A glutamate sits at one end of a leucine-rich, largely helical patch on the nitrogen fixation NifU-like protein of Weissella soli. That patch was the site for a 64-residue minibinder. The structures here were modelled, and each effect on binding was judged from a prediction model's scoring of the interface, not measured.

Target sequence, possibly a single domain: MALSNLDLLYRQVLVEYSQHPHHYGELAKRTGMGQGANASCGDRIVINVLRAETGLIAEIGWVGQGCAIHQASASMMSDLLVQHSVSEGRALIDQFLQLVRGDTVVQDGLGETVLLAGVQQFPARLPCATQPWHVMRDLLDEEKEVHHGRN

Starting binder: LPRLPPEEREELLRRYQAQYDELVRMYREAEREDTPENRLNRTILATYMRITLRRMREVRAQAQ

A model of the two together, with the target as the first chain:
Amino acid sequence: MALSNLDLLYRQVLVEYSQHPHHYGELAKRTGMGQGANASCGDRIVINVLRAETGLIAEIGWVGQGCAIHQASASMMSDLLVQHSVSEGRALIDQFLQLVRGDTVVQDGLGETVLLAGVQQFPARLPCATQPWHVMRDLLDEEKEVHHGRN
Amino acid sequence: LPRLPPEEREELLRRYQAQYDELVRMYREAEREDTPENRLNRTILATYMRITLRRMREVRAQAQ
């Protein structure tokens, strides 16, 4: 599948996100927070979420340091998940993680995050792409426990 | 995007057009059989096609 022109496009998209990350910054208000570090590439991320009373993920704000793949992944993930419910977001995270591992998945609703499937060509960079999603997954699992498992 | 001299803009547009034509060719190949792999490939290719067209519009807008 990958051709030389496709590799160039992939890299240009990554550079654009690293120069202009989406949803970068702390939130004035938050309902949840998660953090993680990736020892293999030195990436670090803190993710803040504001959950609306409707149960939707109203805002996502993240900060940290990382390679271009890590920053593009955090940006694309944040774009994807905002305005989804916790359970919808959790399902999208599962679909994304299956996609980048090379598993067969239904791609409906993944939007531009499908471009990160290209990381399969660079296995050493897989943790860069997946770390923001693991942090968000753990954060959303905590949200579900608070709202569904407390009683 | 930084503004480019006209000759550099025309060269960049030619490169983007060649990219777009190649993406279309690859998309048509992925249409030959409706497999899960080809559906993913079509989605990826369509996404790159949209990005390439957006970049071409941005370059053309600099000439305005």

On the binder's first helix, Q19 and L23 lay against target L9, and M26 against L6. Its second helix ran from P36, beside target T104, past L40, T43, T47 and Y48 to R55, which formed a salt bridge with that glutamate, E16. All substitutions below are in the binder, and the residues they contact are the target's.

The first design combined L40K and Y48F. L40 had rested on L99 and Q107, and Y48 on L6, L9, Y10 and L115. Computed binding stayed about level, and the starting binder remained the running best. K40 only grazed Q107 and Q120, while F48 kept the tyrosine's partners and added V13, suggesting that the hydroxyl was dispensable.

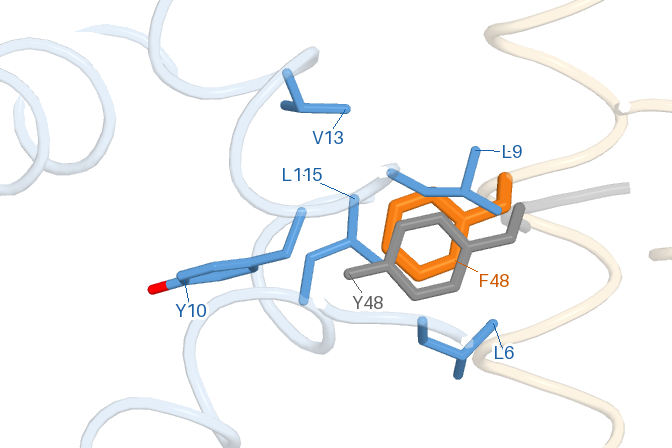
Y48F beside target L6, L9, Y10, V13 and L115, with the old side chain gray, the new one orange and target residues blue. The close-ups each come from a single predicted structure, whose polar contacts are dashed; some don't hold up in repeat predictions, and the text doesn't count them.

R39N changed a residue with no steady contact, while L40H put a polar ring where leucine met L99 and Q107. The pair was expected to hurt. The model could not place this binder reliably, so neither substitution could be singled out.

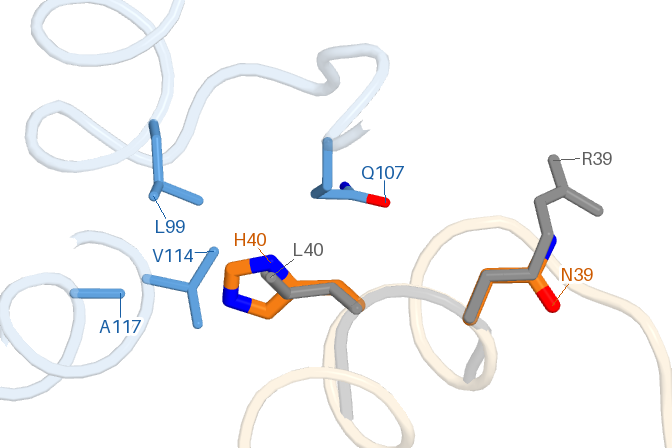
L40H and R39N, overlaid on the earlier pose, near target L99, Q107, V114 and A117.

L40E brought an acid to the same spot, and Y48W enlarged the ring among L6, L9, Y10 and L115. Computed binding went down, with no dependable pose. Tryptophan may have been too bulky there, though the new charge could also have mattered.

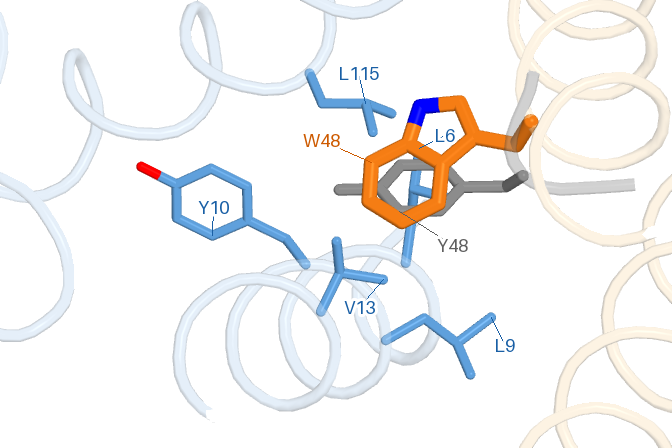
Y48W among target L6, L9, Y10, V13 and L115.

M26I branched the side chain touching L6, and R55Y replaced the partner of E16. This design was inferior by the score and its placement uncertain. Tyrosine could not preserve the salt bridge and may have offered too little in exchange.

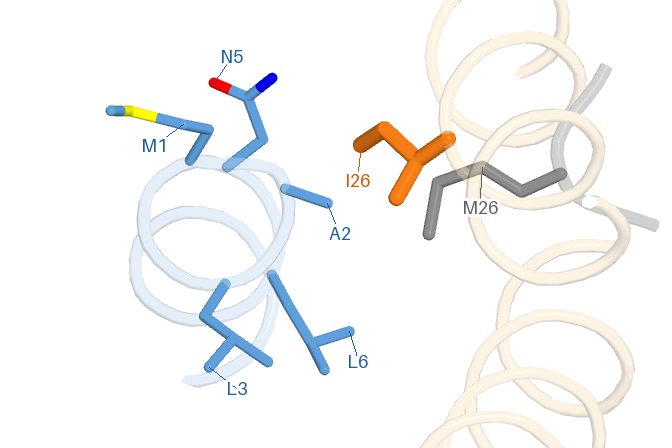
M26I near target M1, L3, N5 and L6.

Next came E22A, I44S and R55D. E22 had brushed N5, I44 had lightly touched V114, L115 and A117, and R55 had paired with E16. Together they were predicted to destabilize the complex, and no clear pose emerged. Aspartate facing a glutamate and serine facing nonpolar residues were both plausible causes.

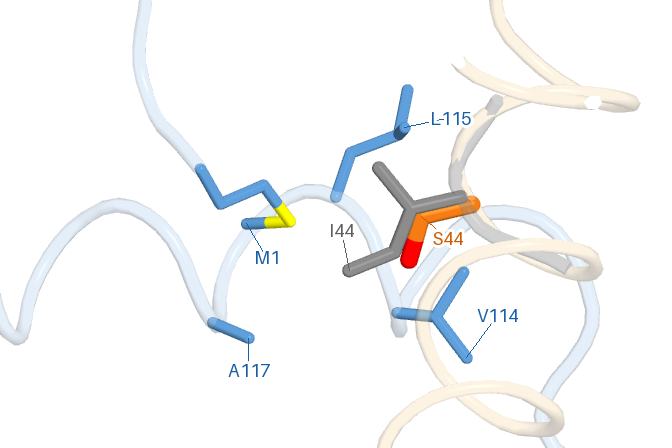
I44S, overlaid on the earlier pose, near target M1, V114, L115 and A117.

Y48F returned to the leucine cluster, now with R55Q neutralizing the partner of E16. Computed binding fell and the binder's position became uncertain. Since F48 had been tolerated before, suspicion rested on the lost salt bridge.

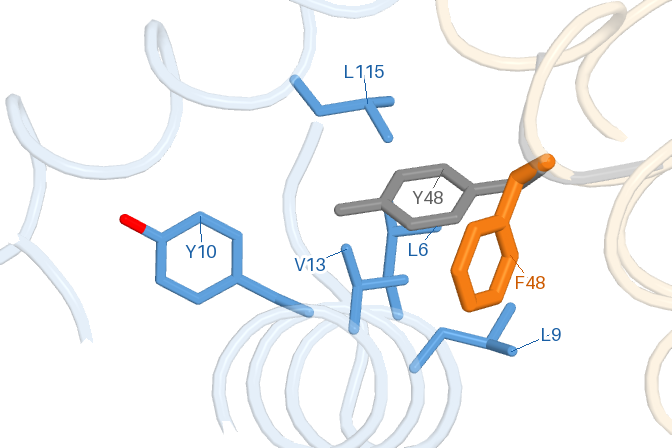
Y48F, overlaid on the earlier pose, among target L6, L9, Y10 and L115.

L40K, Y48W and R55E altered the contacts with L99, the leucine cluster and E16 at once. The result was inferior by the score, without a trustworthy pose. K40 had been tolerated earlier, making the larger ring or the reversed charge likelier causes.

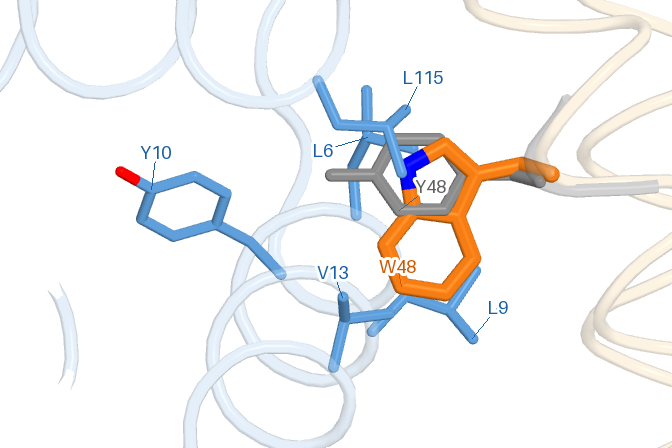
Y48W, overlaid on the earlier pose, beside target L6, L9, Y10 and L115.

I44V shortened the side chain near V114, L115 and A117, while R55E again reversed the charge opposite E16. These were expected to hurt, and the model settled on no placement. Repulsion between the glutamates was a reasonable, unisolated explanation.

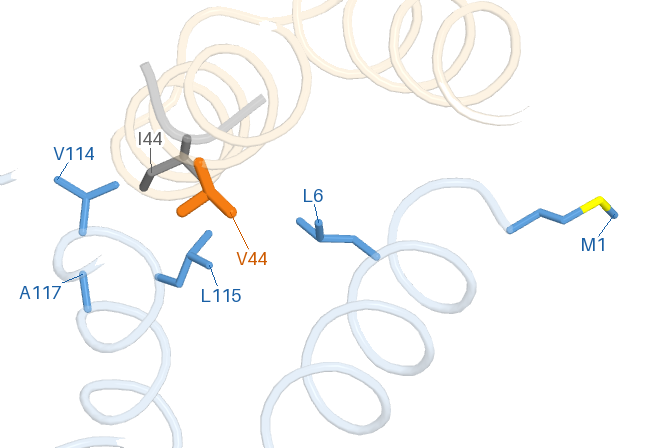
I44V near target L6, V114, L115 and A117.

I44F added a ring beside V114, and T47I enlarged the threonine lying on E112 and L115. Computed binding dropped, leaving the pose in doubt. Two larger side chains a helical turn apart may have crowded this surface.

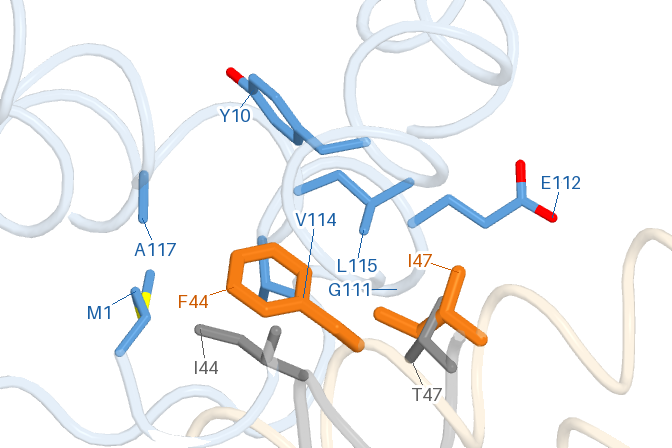
T47I and I44F facing target E112, V114, L115 and A117.

M26R and N41R placed positive charges where the binder had touched L6 and M1. They were predicted to destabilize the complex, which could not be modelled with confidence. Those nonpolar partners probably offered little to charged groups.

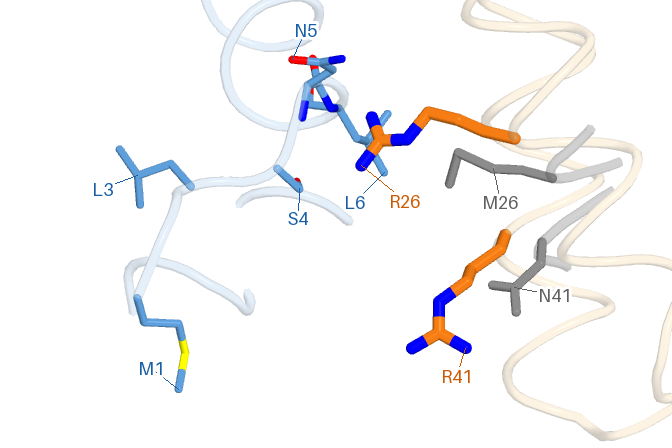
M26R and N41R near target M1, L3, N5 and L6.

P36V replaced the proline against T104, and T47F set a ring where threonine met E112 and L115. The design was inferior by the score and lacked a reliable pose. Bulk at 47 was again suspect, although losing proline might have disturbed the start of the helix.

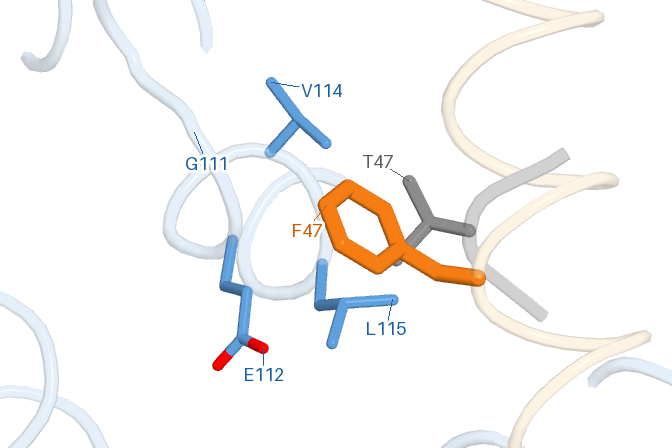
T47F beside target G111, E112, V114 and L115.

E22I changed the residue skimming N5, and L40G removed the side chain on L99 and Q107. Computed binding declined, with no convincing placement. Glycine offers no side-chain packing and tends to loosen helices, which might explain the loss.

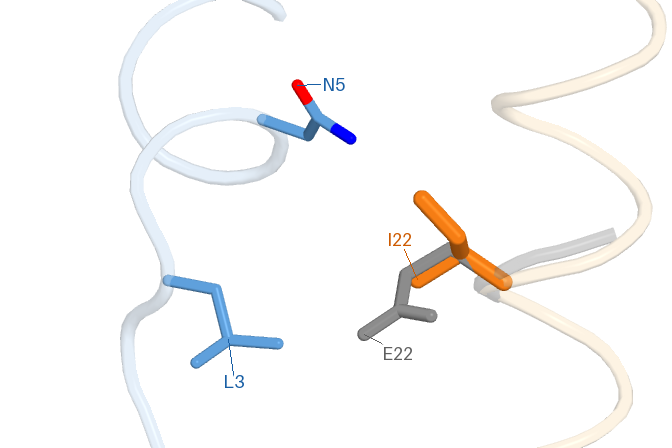
E22I, overlaid on the earlier pose, near target L3 and N5.

Y48E put an acid into the leucine cluster, and I51T made a light contact with V13 and L115 more polar. Both together were expected to hurt, and the pose was unresolved. Burying a charge among leucines was probably costly.

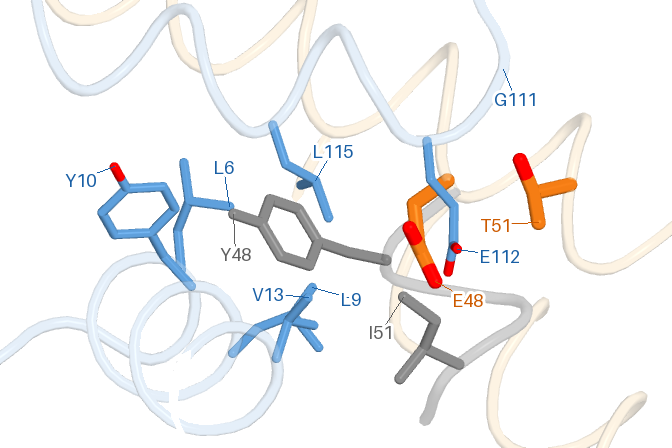
Y48E and I51T near target L6, L9, Y10, V13 and L115.

Y48I exchanged the same ring for a branched hydrocarbon, alongside T52I at a position without steady contact. Computed binding was essentially unchanged, and neither was kept. The binder shifted, I48 retained only L115, I52 found no steady partner, and R55 gained packing against E16. A smaller nonpolar residue at 48 thus seemed tolerable.

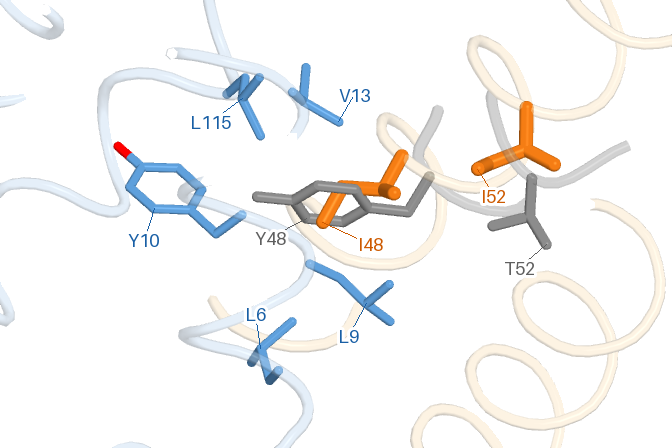
Y48I and T52I near target L6, L9, Y10, V13 and L115.

L40M offered a more flexible chain to L99 and Q107, and R54Q changed a residue lacking regular contact. This design was about equal by the score, so the starting binder stayed the running best. In a shifted pose, M40 grazed V106 and A117 and Q54 stayed unengaged. Q19 lost L9, T43 lost V114 and Y48 lost L6, and the contacts did not explain why this cost so little.

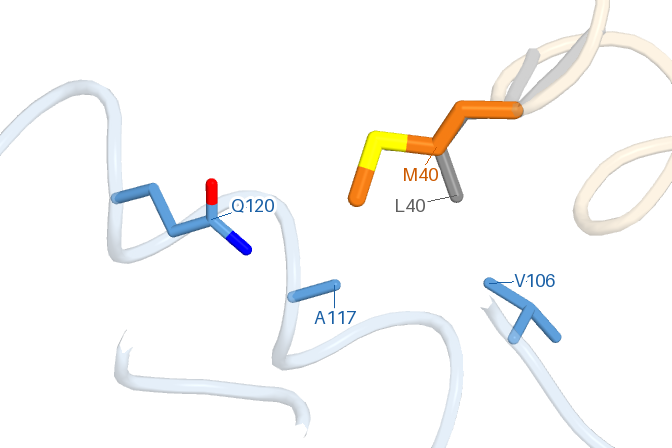
L40M near target V106, A117 and Q120, with the old binder overlaid on the new pose.

T43H replaced the threonine on V114, and R55W the arginine paired with E16. Computed binding went up, and this became the running best. H43 still met V114, while W55 spread over L9, Q12, V13 and E16. The broad indole plausibly repaid the lost salt bridge with packing that smaller replacements, even tyrosine, could not supply, though histidine's share was unknown.

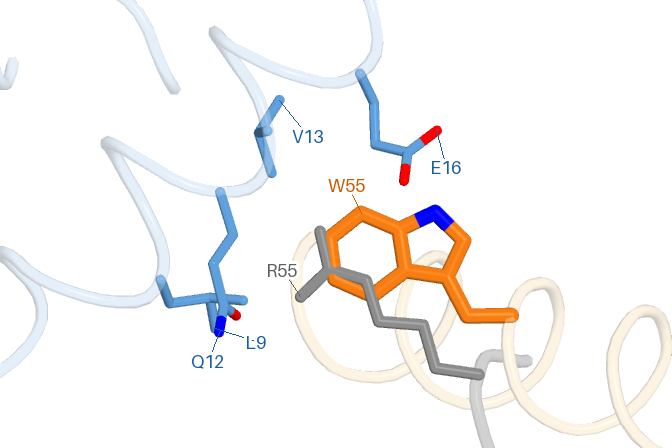
R55W against target L9, Q12, V13 and E16.

On that background, Y16R and E22Y changed two first-helix residues that had no steady contact. They were predicted to stabilize the complex and were carried forward. Binder R16 hydrogen-bonded to Q12, and Y22 lightly touched N5 and L6. N41 regained M1, R54 moved its salt bridge from E112 to E16, and W55 traded packing on L9 and E16 for a hydrogen bond to E16. The added polar pairing may have driven the gain.

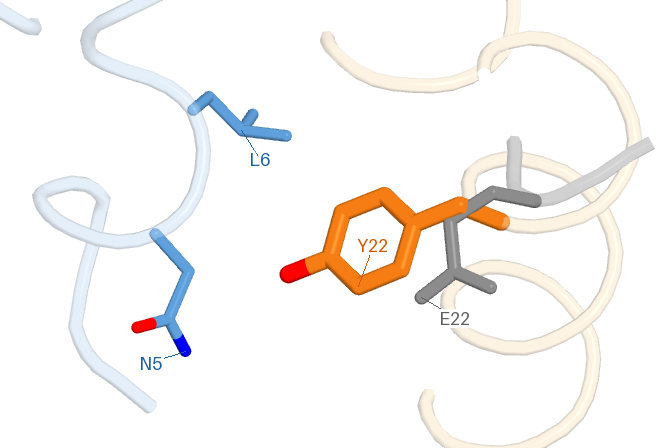
E22Y beside target N5 and L6.

R15F, M26A and E37S followed. R15 had had no steady partner, M26 had lain on L6, and E37 had brushed M1 and T104. The design was superior by the score and became the running best. F15 packed against L8, while A26 and S37 made no lasting contact and N41 lost M1. Covering another leucine may have outweighed those losses, but no substitution was tested alone.

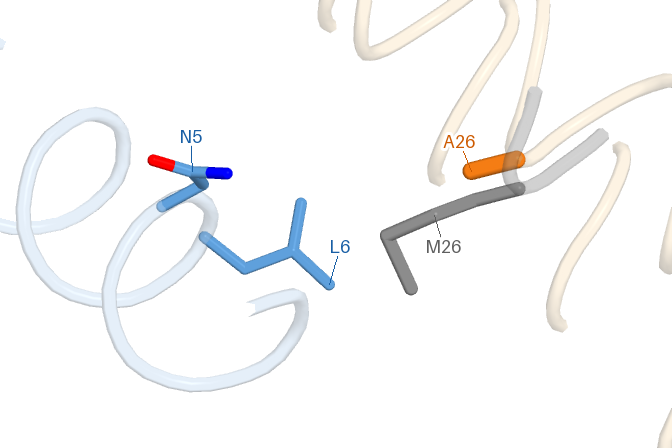
M26A near target N5 and L6.

L40I moved the branch of the side chain now resting on L99 and V106, and I44W enlarged the one on V114. Computed binding fell sharply, no credible pose remained, and both were dropped. Tryptophan probably overfilled the space at 44, though I40 may have contributed.

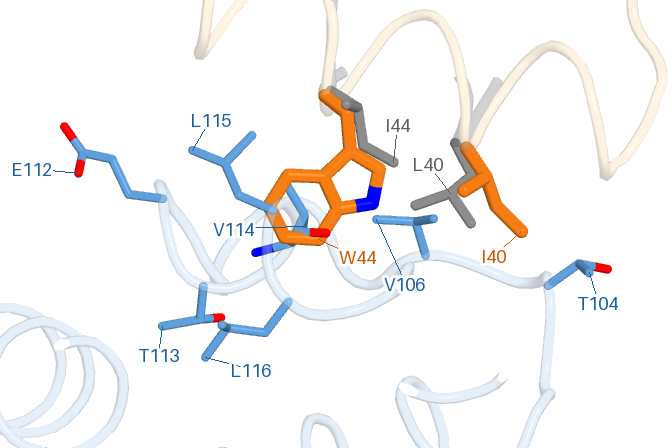
L40I and I44W, overlaid on the earlier pose, near target T104, V106, V114 and L115.

The best design overall carried R15F, Y16R, E22Y, M26A, E37S, T43H and R55W. It was far superior to the start by the score, with a confidently predicted interface.

Final binder: LPRLPPEEREELLRFRQAQYDYLVRAYREAEREDTPSNRLNRHILATYMRITLRWMREVRAQAQ

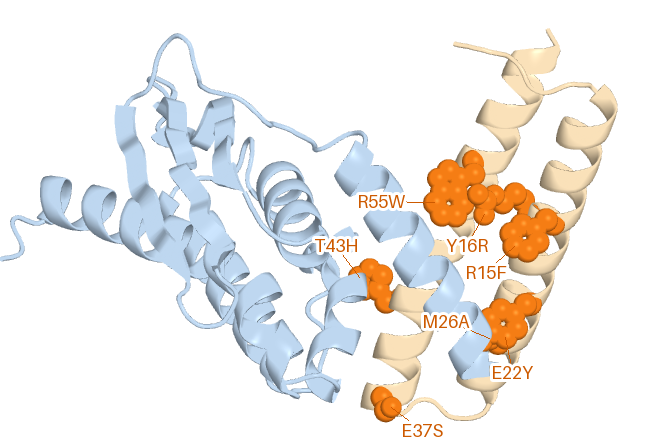
The final complex, with the target pale blue, the binder pale orange and changed side chains as orange spheres.

For this target, the predictions favored broad nonpolar coverage bordered by polar pairing. At the center, binder Y48 lay on L6, L9, Y10, V13 and L115, and phenylalanine or isoleucine was tolerated there. W55 and I51 covered V13, while F15, Y22 and L23 covered L8, L6 and L9. Binder R16 and Q19 hydrogen-bonded to Q12, and target E16 took a salt bridge from R54 and a hydrogen bond from W55. Binder E58 remained close to that glutamate, a possible repulsion left untested.

Along the target's far stretch, the favored set was L40 on L99 and V106, H43 on D108 and V114, I44 on V114, and a compact T47 on E112 and L115. Position 40 tolerated lysine or methionine, whereas every design that changed 44 or 47 was inferior by the score. The predictions also argued against tryptophan or an acid at 48, and against acids, glutamine or tyrosine at 55. Because substitutions always came in groups, each of these preferences remained an inference.